# Substitutions in an antibody Fv directed at NblA

The binder covers a largely helical surface of NblA, the cyanobacterial phycobilisome degradation protein. Leucine, methionine and phenylalanine side chains form a hydrophobic patch there, bordered by arginines and a partly charged loop.

Target: MMTPQVSAPQLSIEQIVLEIFSTRRITRTDRRRLMSMLLAKDFLSSEEQNSINRMFESLRQGAIRVVD

Starting Fv: VH: EVQLQQSGPELVKPGASVKISCKASGYRSKRFSSHWVKQSHGKSLEWVGYTSPSDGKTGYNQKFKSKATLTLDNSSRTAYMELRSLTSEDSAVYYCVRLFFIRGLIAVFYWGQGTTLTVSS VL: DIKMTQSPSSMYASLGERVTITCKASQGIDMFLSWFQQKPGKSPKTLIYRTLFSMDGVPSRFSGSGSGQDYSLTISSLEYEDMGIYYCLQDHNSVLTFGAGTKLELK

Co-folded model of the target and the binder:
């Protein structure tokens, strides 16, 4: 019996933000991925908006470092 | 990649009108508002106004309210600025700008190549 | 309207030097500030948005900082290609306003 070959390589906005909080760093790649995903969307869910808002607040407070 | 292509340079006489276009490509989001900016030689940039993609509403800098008319054709992703009753003071480079925004969170500005307007007296 | 006071208006700097350009807003703008570069005869290019974030393709030597009314753009080590005019732009309210620009020239 053949196993299905399914690949879903794209992370969600929430997963990217969660990873950023886990490492306390936002890389150039993270920023590029987030912007690419945001440009593709017509709207953001409440969960997506909250995640991005928490990220910006943490950046403003210095809890997450910008890394290139 | 977001790309903005403006119509070519214009040489016009005082009292005439001109309509400048700006076609956008490389994005799919309705979160792009269309803005116009005037840059006079040797002077700072001035915001002319905007057109909202969702409802077509416009807002103007009061300085330009009697000078400019902004419109947007959503189907072609083309913004227009008409400038009327031209004088030598209207001679400038005019930029179209697409503003990607999430209200209360981010705003990102993408610039067109500019359109030079020369009003000869 | 929110007035943006940018300084200096012009400066000379050497290759490898650390360069800082500032903008002060007439009121708090909650980090809704962008920086862009304009090279002679070219259209503006956005470098930094929301005070802290680089556009894709912008070299890591460019960084932004600030909050409230006071904002800075820093070039950690000046390179030849960095010559041009730098502007700040705020979008905290529905009316966009710009700094007067900083012309950056090599010594």
């Amino acid at each position: 019996m053949m196993t299905p070959q399914v690949s879903a390589p794209q992370l969600s906005i929430e997963q990217i933000v969660l990873e950023i909080f886990s490492t306390r760093r936002i890389t150039r790649t993270d920023r590029r991925r987030l912007m690419s995903m945001l440009l593709a969307k017509d709207f953001l869910s409440s969960e997506e908006q909250n995640s991005i808002n928490r990220m910006f607040e943490s950046l403003r407070q210095g809890a997450i470092r910008v890394v290139d | 990649e977001v790309q903005l292509q403006q119509s070519g340079p214009e040489l016009v006489k005082p009292g005439a009108s001109v309509k400048i276009s700006c076609k956008a490509s490389g994005y799919r989001s309705k979160r792009f508002s269309s803005h116009w900016v005037k840059q006079s030689h040797g002077k700072s940039l001035e915001w002319v106004g905007y057109t909202s993609p969702s409802d077509g509403k416009t807002g103007y800098n009061q300085k330009f309210k009697s000078k400019a008319t902004l419109t947007l054709d959503n189907s072609s992703r083309t913004a227009y600025m008409e400038l009327r009753s031209l004088t030598s003071e209207d001679s400038a480079v005019y930029y179209c700008v697409r503003l990607f925004f999430i209200r209360g969170l981010i705003a990102v500005f993408y610039w067109g190549q500019g359109t030079t307007l020369t009003v000869s007296s | 309207d929110i007035k943006m006071t940018q300084s200096p208006s012009s400066m000379y700097a050497s290759l490898g030097e650390r360069v800082t350009i500032t903008c002060k807003a007439s009121q708090g703008i909650d980090m809704f500030l962008s920086w862009f570069q304009q090279k002679p005869g070219k259209s503006p290019k956005t470098l930094i948005y929301r005070t802290l974030f680089s556009m894709d393709g912008v070299p890591s030597r460019f960084s932004g900082s600030g909050s409230g009314q006071d904002y800075s753009l820093t070039i950690s080590s000046l390179e030849y290609e960095d010559m041009g005019i730098y502007y700040c732009l705020q979008d905290h309210n529905s009316v966009l306003t710009f700094g007067a620009g900083t012309k950056l020239e090599l010594k």

All structures and binding outcomes are predicted, not measured. Binder residues carry H: (heavy chain) or L: (light chain), and target residues have no prefix. Numbering is sequential along each chain. Each round modifies the parent, the best design so far.

## Round 1: H:L105R

The H:L105R variant's predicted affinity probably stays level with the parent's. In CDR-H3, leucine rests against Ile52 and Asn53, whereas arginine meets Asn53 and Phe56. Its aliphatic stem may stand in for leucine. The parent is kept.

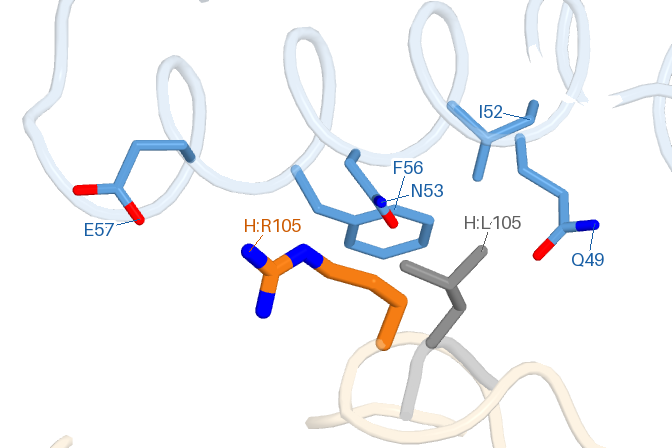
H:L105R near Ile52, Asn53 and Phe56, with the old side chain gray, the new one orange and target residues blue. Only one of the repeated predictions is pictured each time, with dashes for its possible hydrogen bonds; the text counts only contacts that most of the models share.

## Round 2: H:F100Y, H:I102M, H:Y110H, L:S54T

These substitutions give roughly unchanged predicted affinity. The pose shifts, and H:Met102 adds Lys41 and Phe43 to isoleucine's partners, Leu38 and Leu44. However, H:Tyr100 keeps only Leu39 of phenylalanine's Met35, Leu38 and Leu39, while H:His110 and L:Thr54 lose marginal contacts. Gains and losses may cancel, and the parent stays.

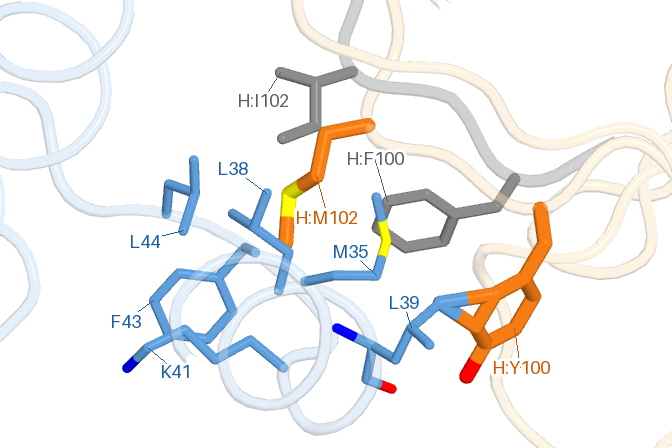
H:I102M and H:F100Y beside Met35, Leu38, Leu39 and Leu44.

## Round 3: L:L52G

The L:L52G change is predicted to be neutral for binding. This CDR-L2 leucine only grazes Leu59 and Val66, and glycine remains near Val66, so there is apparently little packing to lose. It is not adopted.

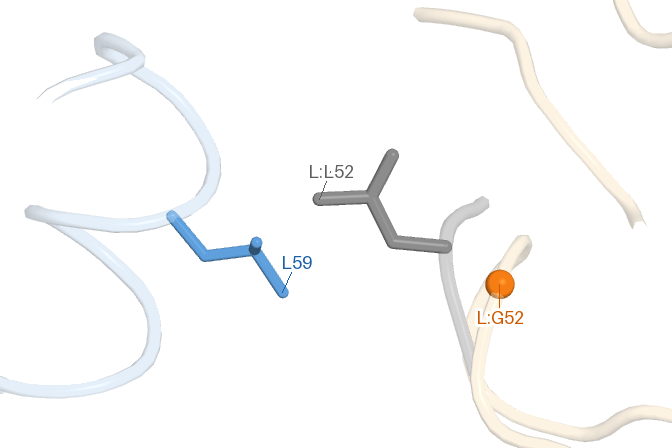
L:L52G beside Leu59.

## Round 4: H:R28K, H:I102V, L:R50K, L:F53R

This variant is modelled as a far weaker binder than the parent and is dropped. It cannot be placed reliably, so its contacts are unknown. L:Phe53 lies against Arg31, Phe56 and Leu59, plausibly a poor setting for another positive charge, but no substitution is isolated.

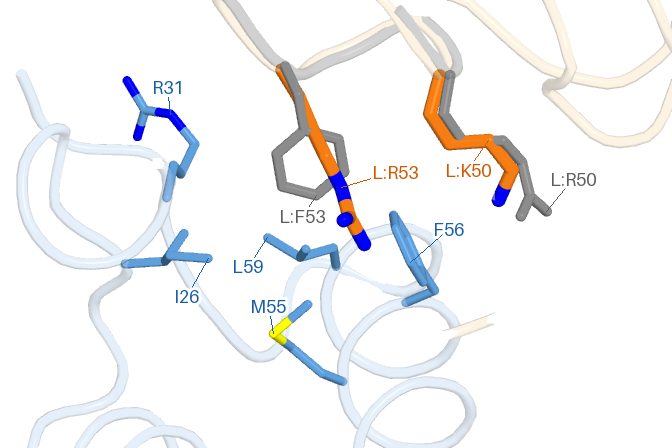
L:F53R and L:R50K overlaid on the parent's pose, near Arg31, Phe56 and Leu59.

## Round 5: H:I106L, L:F53L

With this pair, the binder outperforms the parent in prediction. H:Leu106 preserves the contact with Phe56. L:Leu53 keeps Arg31 and Phe56 and trades Leu59 for Val66, while neighbouring L:Ser54 gains a hydrogen bond to Arg31. Leucine may fit here more easily than a ring, although either substitution could be responsible. Both are carried forward.

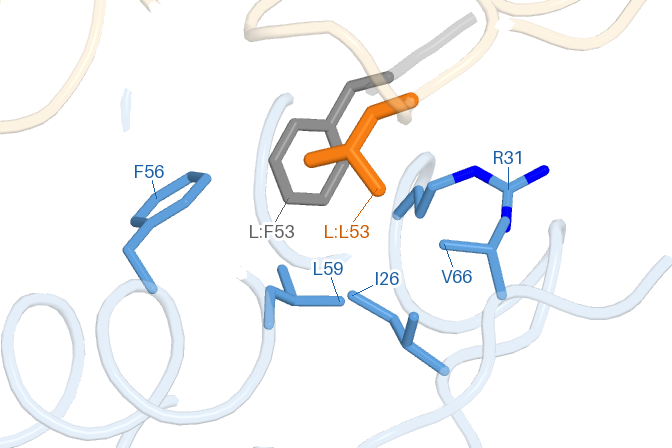
L:F53L among Arg31, Phe56, Leu59 and Val66.

## Round 6: H:R31M, H:I102V, L:F32W, L:S94N

This variant's computed affinity probably rises above the parent's. In CDR-H1, H:Arg31 touches Leu44, whereas methionine reaches Phe43 as well, suggesting that an uncharged chain suits these hydrophobic loop residues. H:Val102 gives up isoleucine's close packing against Leu38 and Leu44, and neither light-chain position makes lasting contact. All four are kept, with the credit unresolved.

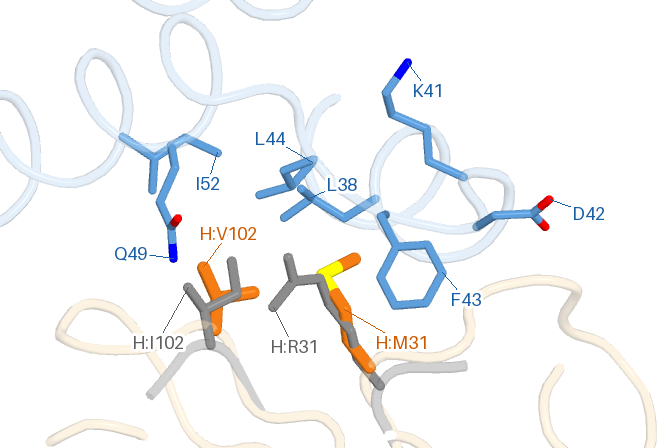
H:R31M and H:I102V near Leu38, Phe43 and Leu44.

## Round 7: H:R28T

H:R28T brings a predicted affinity gain and joins the parent. Arginine's main-chain hydrogen bond with Leu39 disappears, and threonine only brushes Leu39, Ala40 and Asp42. Nearby H:Lys30 exchanges packing against Phe43 for a backbone hydrogen bond to Asp42. The benefit may therefore be indirect, arising from how CDR-H1 settles on the target loop.

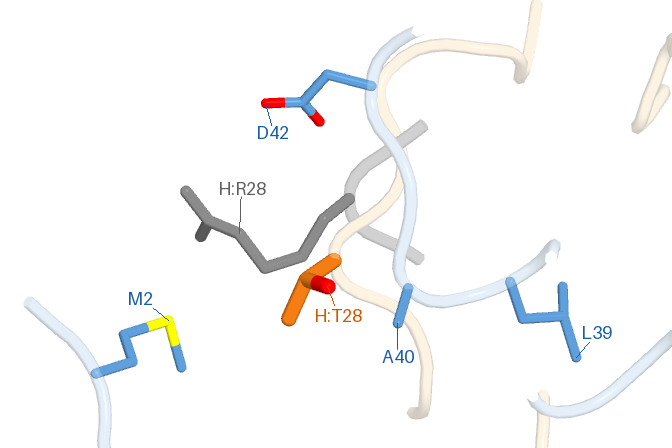
H:R28T beside Leu39, Ala40 and Asp42.

## Round 8: L:R50L

The L:R50L change is predicted to hurt binding severely. Leucine keeps the Phe56 contact and removes a positive charge near Arg60, which would seem favorable. Yet contacts vanish elsewhere, including H:Lys30 with Asp42 and L:Met31 with Phe56. Local chemistry does not explain the loss; arginine may help position the surrounding loops, and it stays.

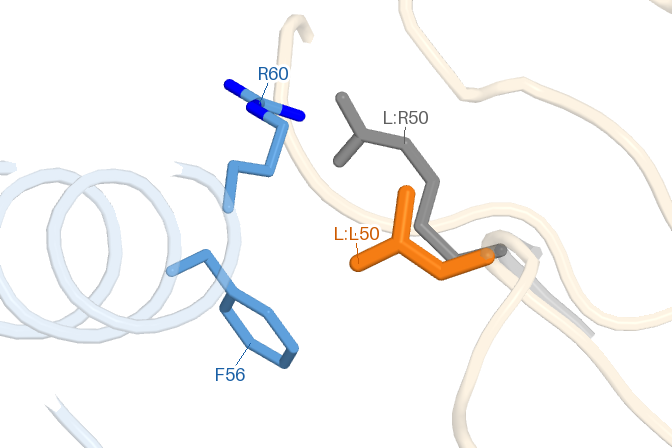
L:R50L beside Phe56 and Arg60.

## Round 9: H:G104S, H:L105R, H:L106F, L:D56H

This variant is expected to be a much weaker binder than the parent and is discarded. No dependable pose emerges. Histidine removes the negative charge with which L:Asp56 forms a salt bridge to Arg32, and larger CDR-H3 side chains may crowd the helical face. H:L105R alone is tolerated in the starting design, which tentatively points to the others.

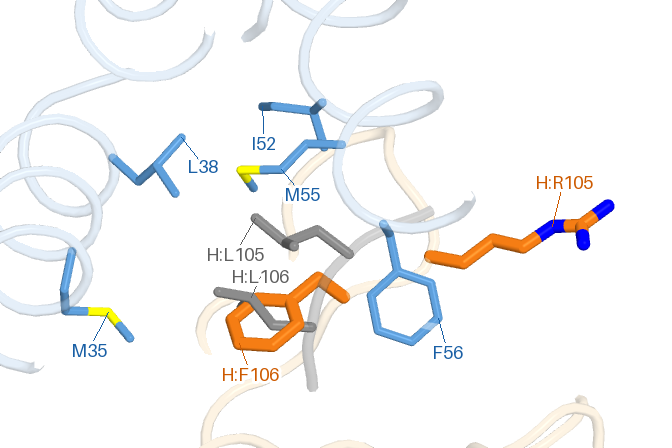
H:L105R and H:L106F overlaid on the parent's pose, near Met35, Leu38, Ile52 and Phe56.

## Round 10: H:Y27T, H:F100Y, H:G104Y, H:L105I

So substituted, the binder greatly underperforms the parent in prediction. In a shifted pose, H:Tyr100 leaves the Met35, Leu38 and Leu39 patch, H:Thr27 makes no stable contact, and H:Ser29 loses its hydrogen bonds to the target loop. H:Tyr104 merely skims Gln49 and Asn53. Packing by H:Ile105 against Leu38, Gln49 and Ile52 apparently cannot compensate, and the set is rejected.

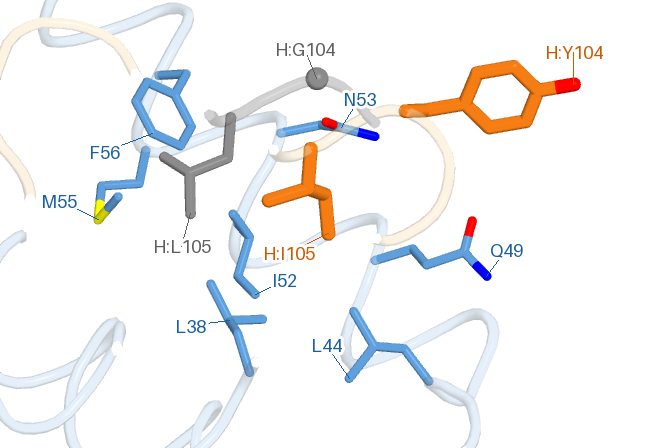
H:L105I and H:G104Y near Leu38, Gln49, Ile52 and Asn53.

## Round 11: H:F32Y, L:M31Q, L:Y49I, L:R50Y

This variant's modelled affinity probably sinks far below the parent's. Its placement is too uncertain to give contacts. In the parent, H:Phe32 meets Leu39, while L:Met31 and L:Arg50 both lie against Phe56. Replacing that arginine is a plausible cause, given round 8, although the more polar H:Tyr32 and L:Gln31 may contribute. None is retained.

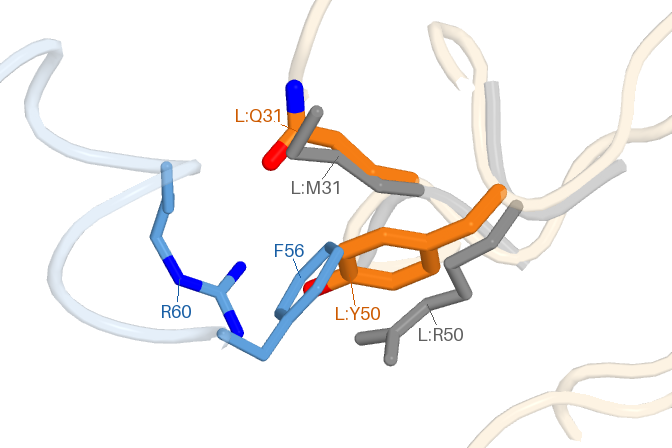
L:R50Y and L:M31Q overlaid on the parent's pose, beside Phe56 and Arg60.

## Round 12: H:S34M, H:F101Y, H:L105A

These substitutions yield a gain in predicted affinity and form the new parent. H:Ala105 keeps leucine's contact with Phe56 but releases Ile52. Neither H:Met34 nor H:Tyr101 engages the target steadily. Meanwhile H:Tyr27 gains packing against Leu39 and Ala40, and H:Met31 against Leu44, as some CDR-H1 backbone hydrogen bonds disappear. The set may reseat the loops, but individual contributions are unknown.

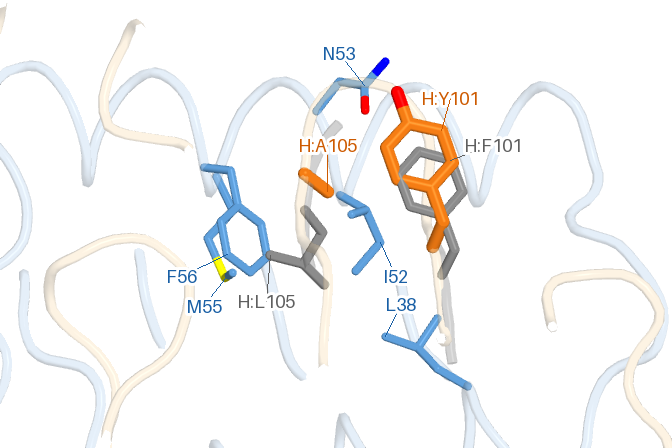
H:L105A and H:F101Y with Ile52, Asn53 and Phe56.

## Round 13: H:T28R, H:F32Y, H:V102I, H:A105L

Together these changes are predicted to harm binding greatly. H:Ile102 regains Leu38 and Leu44, and H:Leu105 meets Gln49, Ile52 and Asn53 instead of Phe56. However, H:Tyr32 loses phenylalanine's contact with Leu39, and H:Arg28, only grazing the loop, reverses round 7. Disturbance of CDR-H1 may outweigh the added CDR-H3 packing. The parent stands.

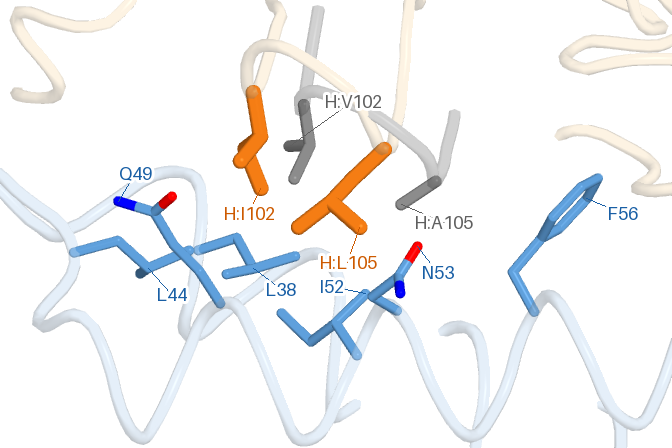
H:A105L and H:V102I near Leu38, Leu44, Ile52 and Phe56.

## Round 14: H:F100A, L:D30E, L:Y49G, L:L53F

This variant is a weaker predicted binder than the parent and is set aside. H:Ala100 only grazes Leu39, surrendering the ring's hydrophobic packing. L:Phe53 gains Met35 but lacks leucine's contacts with Leu59 and Val66, while L:Glu30 and L:Gly49 lose faint contacts. The pose shifts and CDR-H1 contacts drop away, so several causes are plausible.

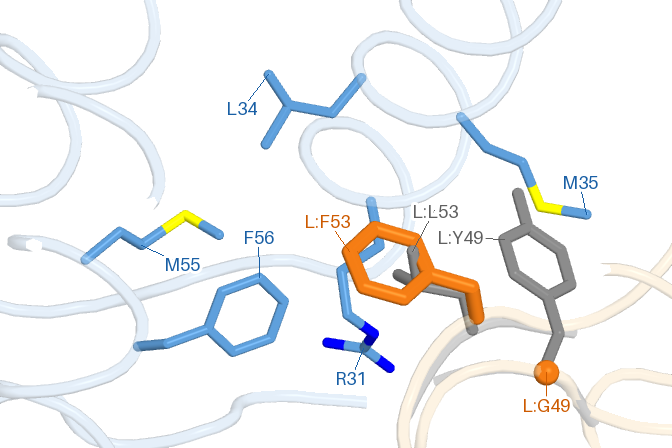
L:L53F and L:Y49G near Arg31, Met35 and Phe56, with the parent overlaid on the new pose.

## Round 15: H:T28S, H:Y110W

With this pair, the binder is computed to perform like the parent, which is kept. Serine, like threonine, just reaches Asp42. H:Trp110 packs against Leu39, which tyrosine only brushes, but H:Phe100 loses Met35, perhaps offsetting the gain.

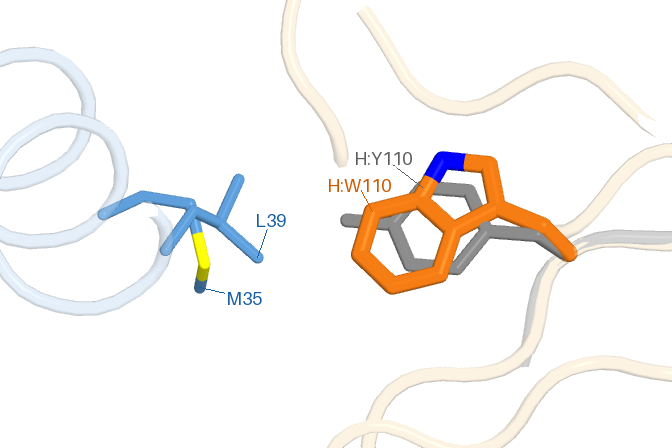
H:Y110W beside Met35 and Leu39.

## Round 16: H:M31R, L:L53F

This variant's predicted affinity probably falls far below the parent's. H:Arg31 loses methionine's contacts with Lys41 and Leu44, and L:Phe53 again trades Leu59 and Val66 for Met35 in a shifted pose. This agrees with rounds 5 and 6 without separating the two reversions. Neither is kept.

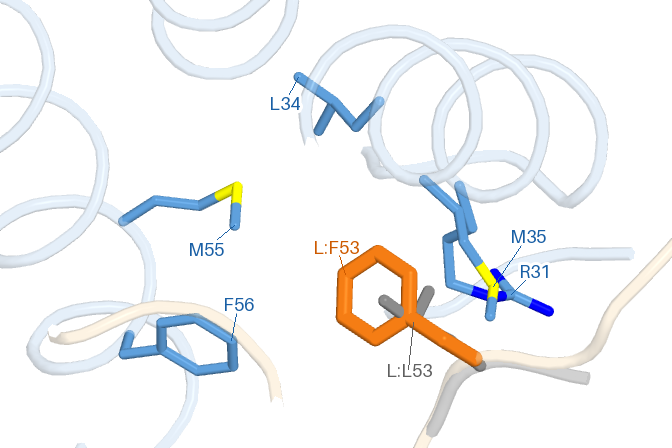
L:L53F near Arg31, Met35 and Phe56, with the parent overlaid on the new pose.

## The accumulated substitutions

The best design is that of round 12, predicted to bind far better than the start. It carries H:R28T, H:R31M, H:S34M, H:F101Y, H:I102V, H:L105A, H:I106L, L:F32W, L:F53L and L:S94N.

Final Fv: VH: EVQLQQSGPELVKPGASVKISCKASGYTSKMFSMHWVKQSHGKSLEWVGYTSPSDGKTGYNQKFKSKATLTLDNSSRTAYMELRSLTSEDSAVYYCVRLFYVRGALAVFYWGQGTTLTVSS VL: DIKMTQSPSSMYASLGERVTITCKASQGIDMWLSWFQQKPGKSPKTLIYRTLLSMDGVPSRFSGSGSGQDYSLTISSLEYEDMGIYYCLQDHNNVLTFGAGTKLELK

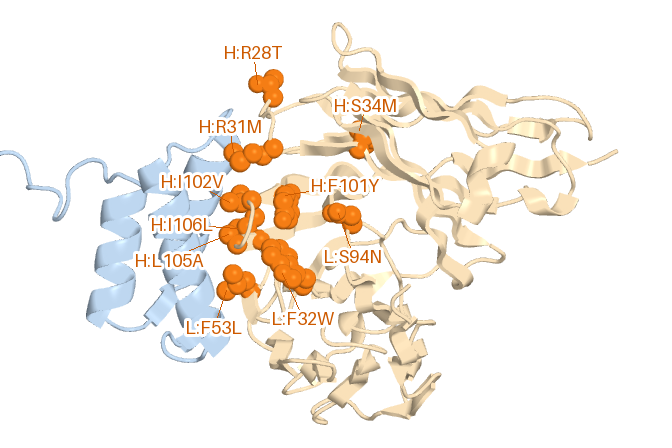
The final complex, with the target pale blue, the binder pale orange and side chains that differ from the start as orange spheres.

The predictions favor hydrophobic coverage of the helices: H:Phe100 over Met35, Leu38 and Leu39, H:Ala105 and H:Leu106 at Phe56, and L:Leu53 reaching Leu59 and Val66. Around the target loop, they favor aromatic H:Tyr27 and H:Phe32 against Leu39, uncharged H:Met31 at Leu44, and a small polar residue at H:28. At the basic rim, L:Asp56 pairs with Arg32 and L:Ser54 hydrogen-bonds to Arg31.

They argue most directly against replacing L:Arg50, despite its proximity to Arg60, and against arginine at H:28. With less certainty, because these occur only in combinations, they disfavor arginine at H:31, tyrosine at H:32, alanine at H:100, and phenylalanine or arginine at L:53.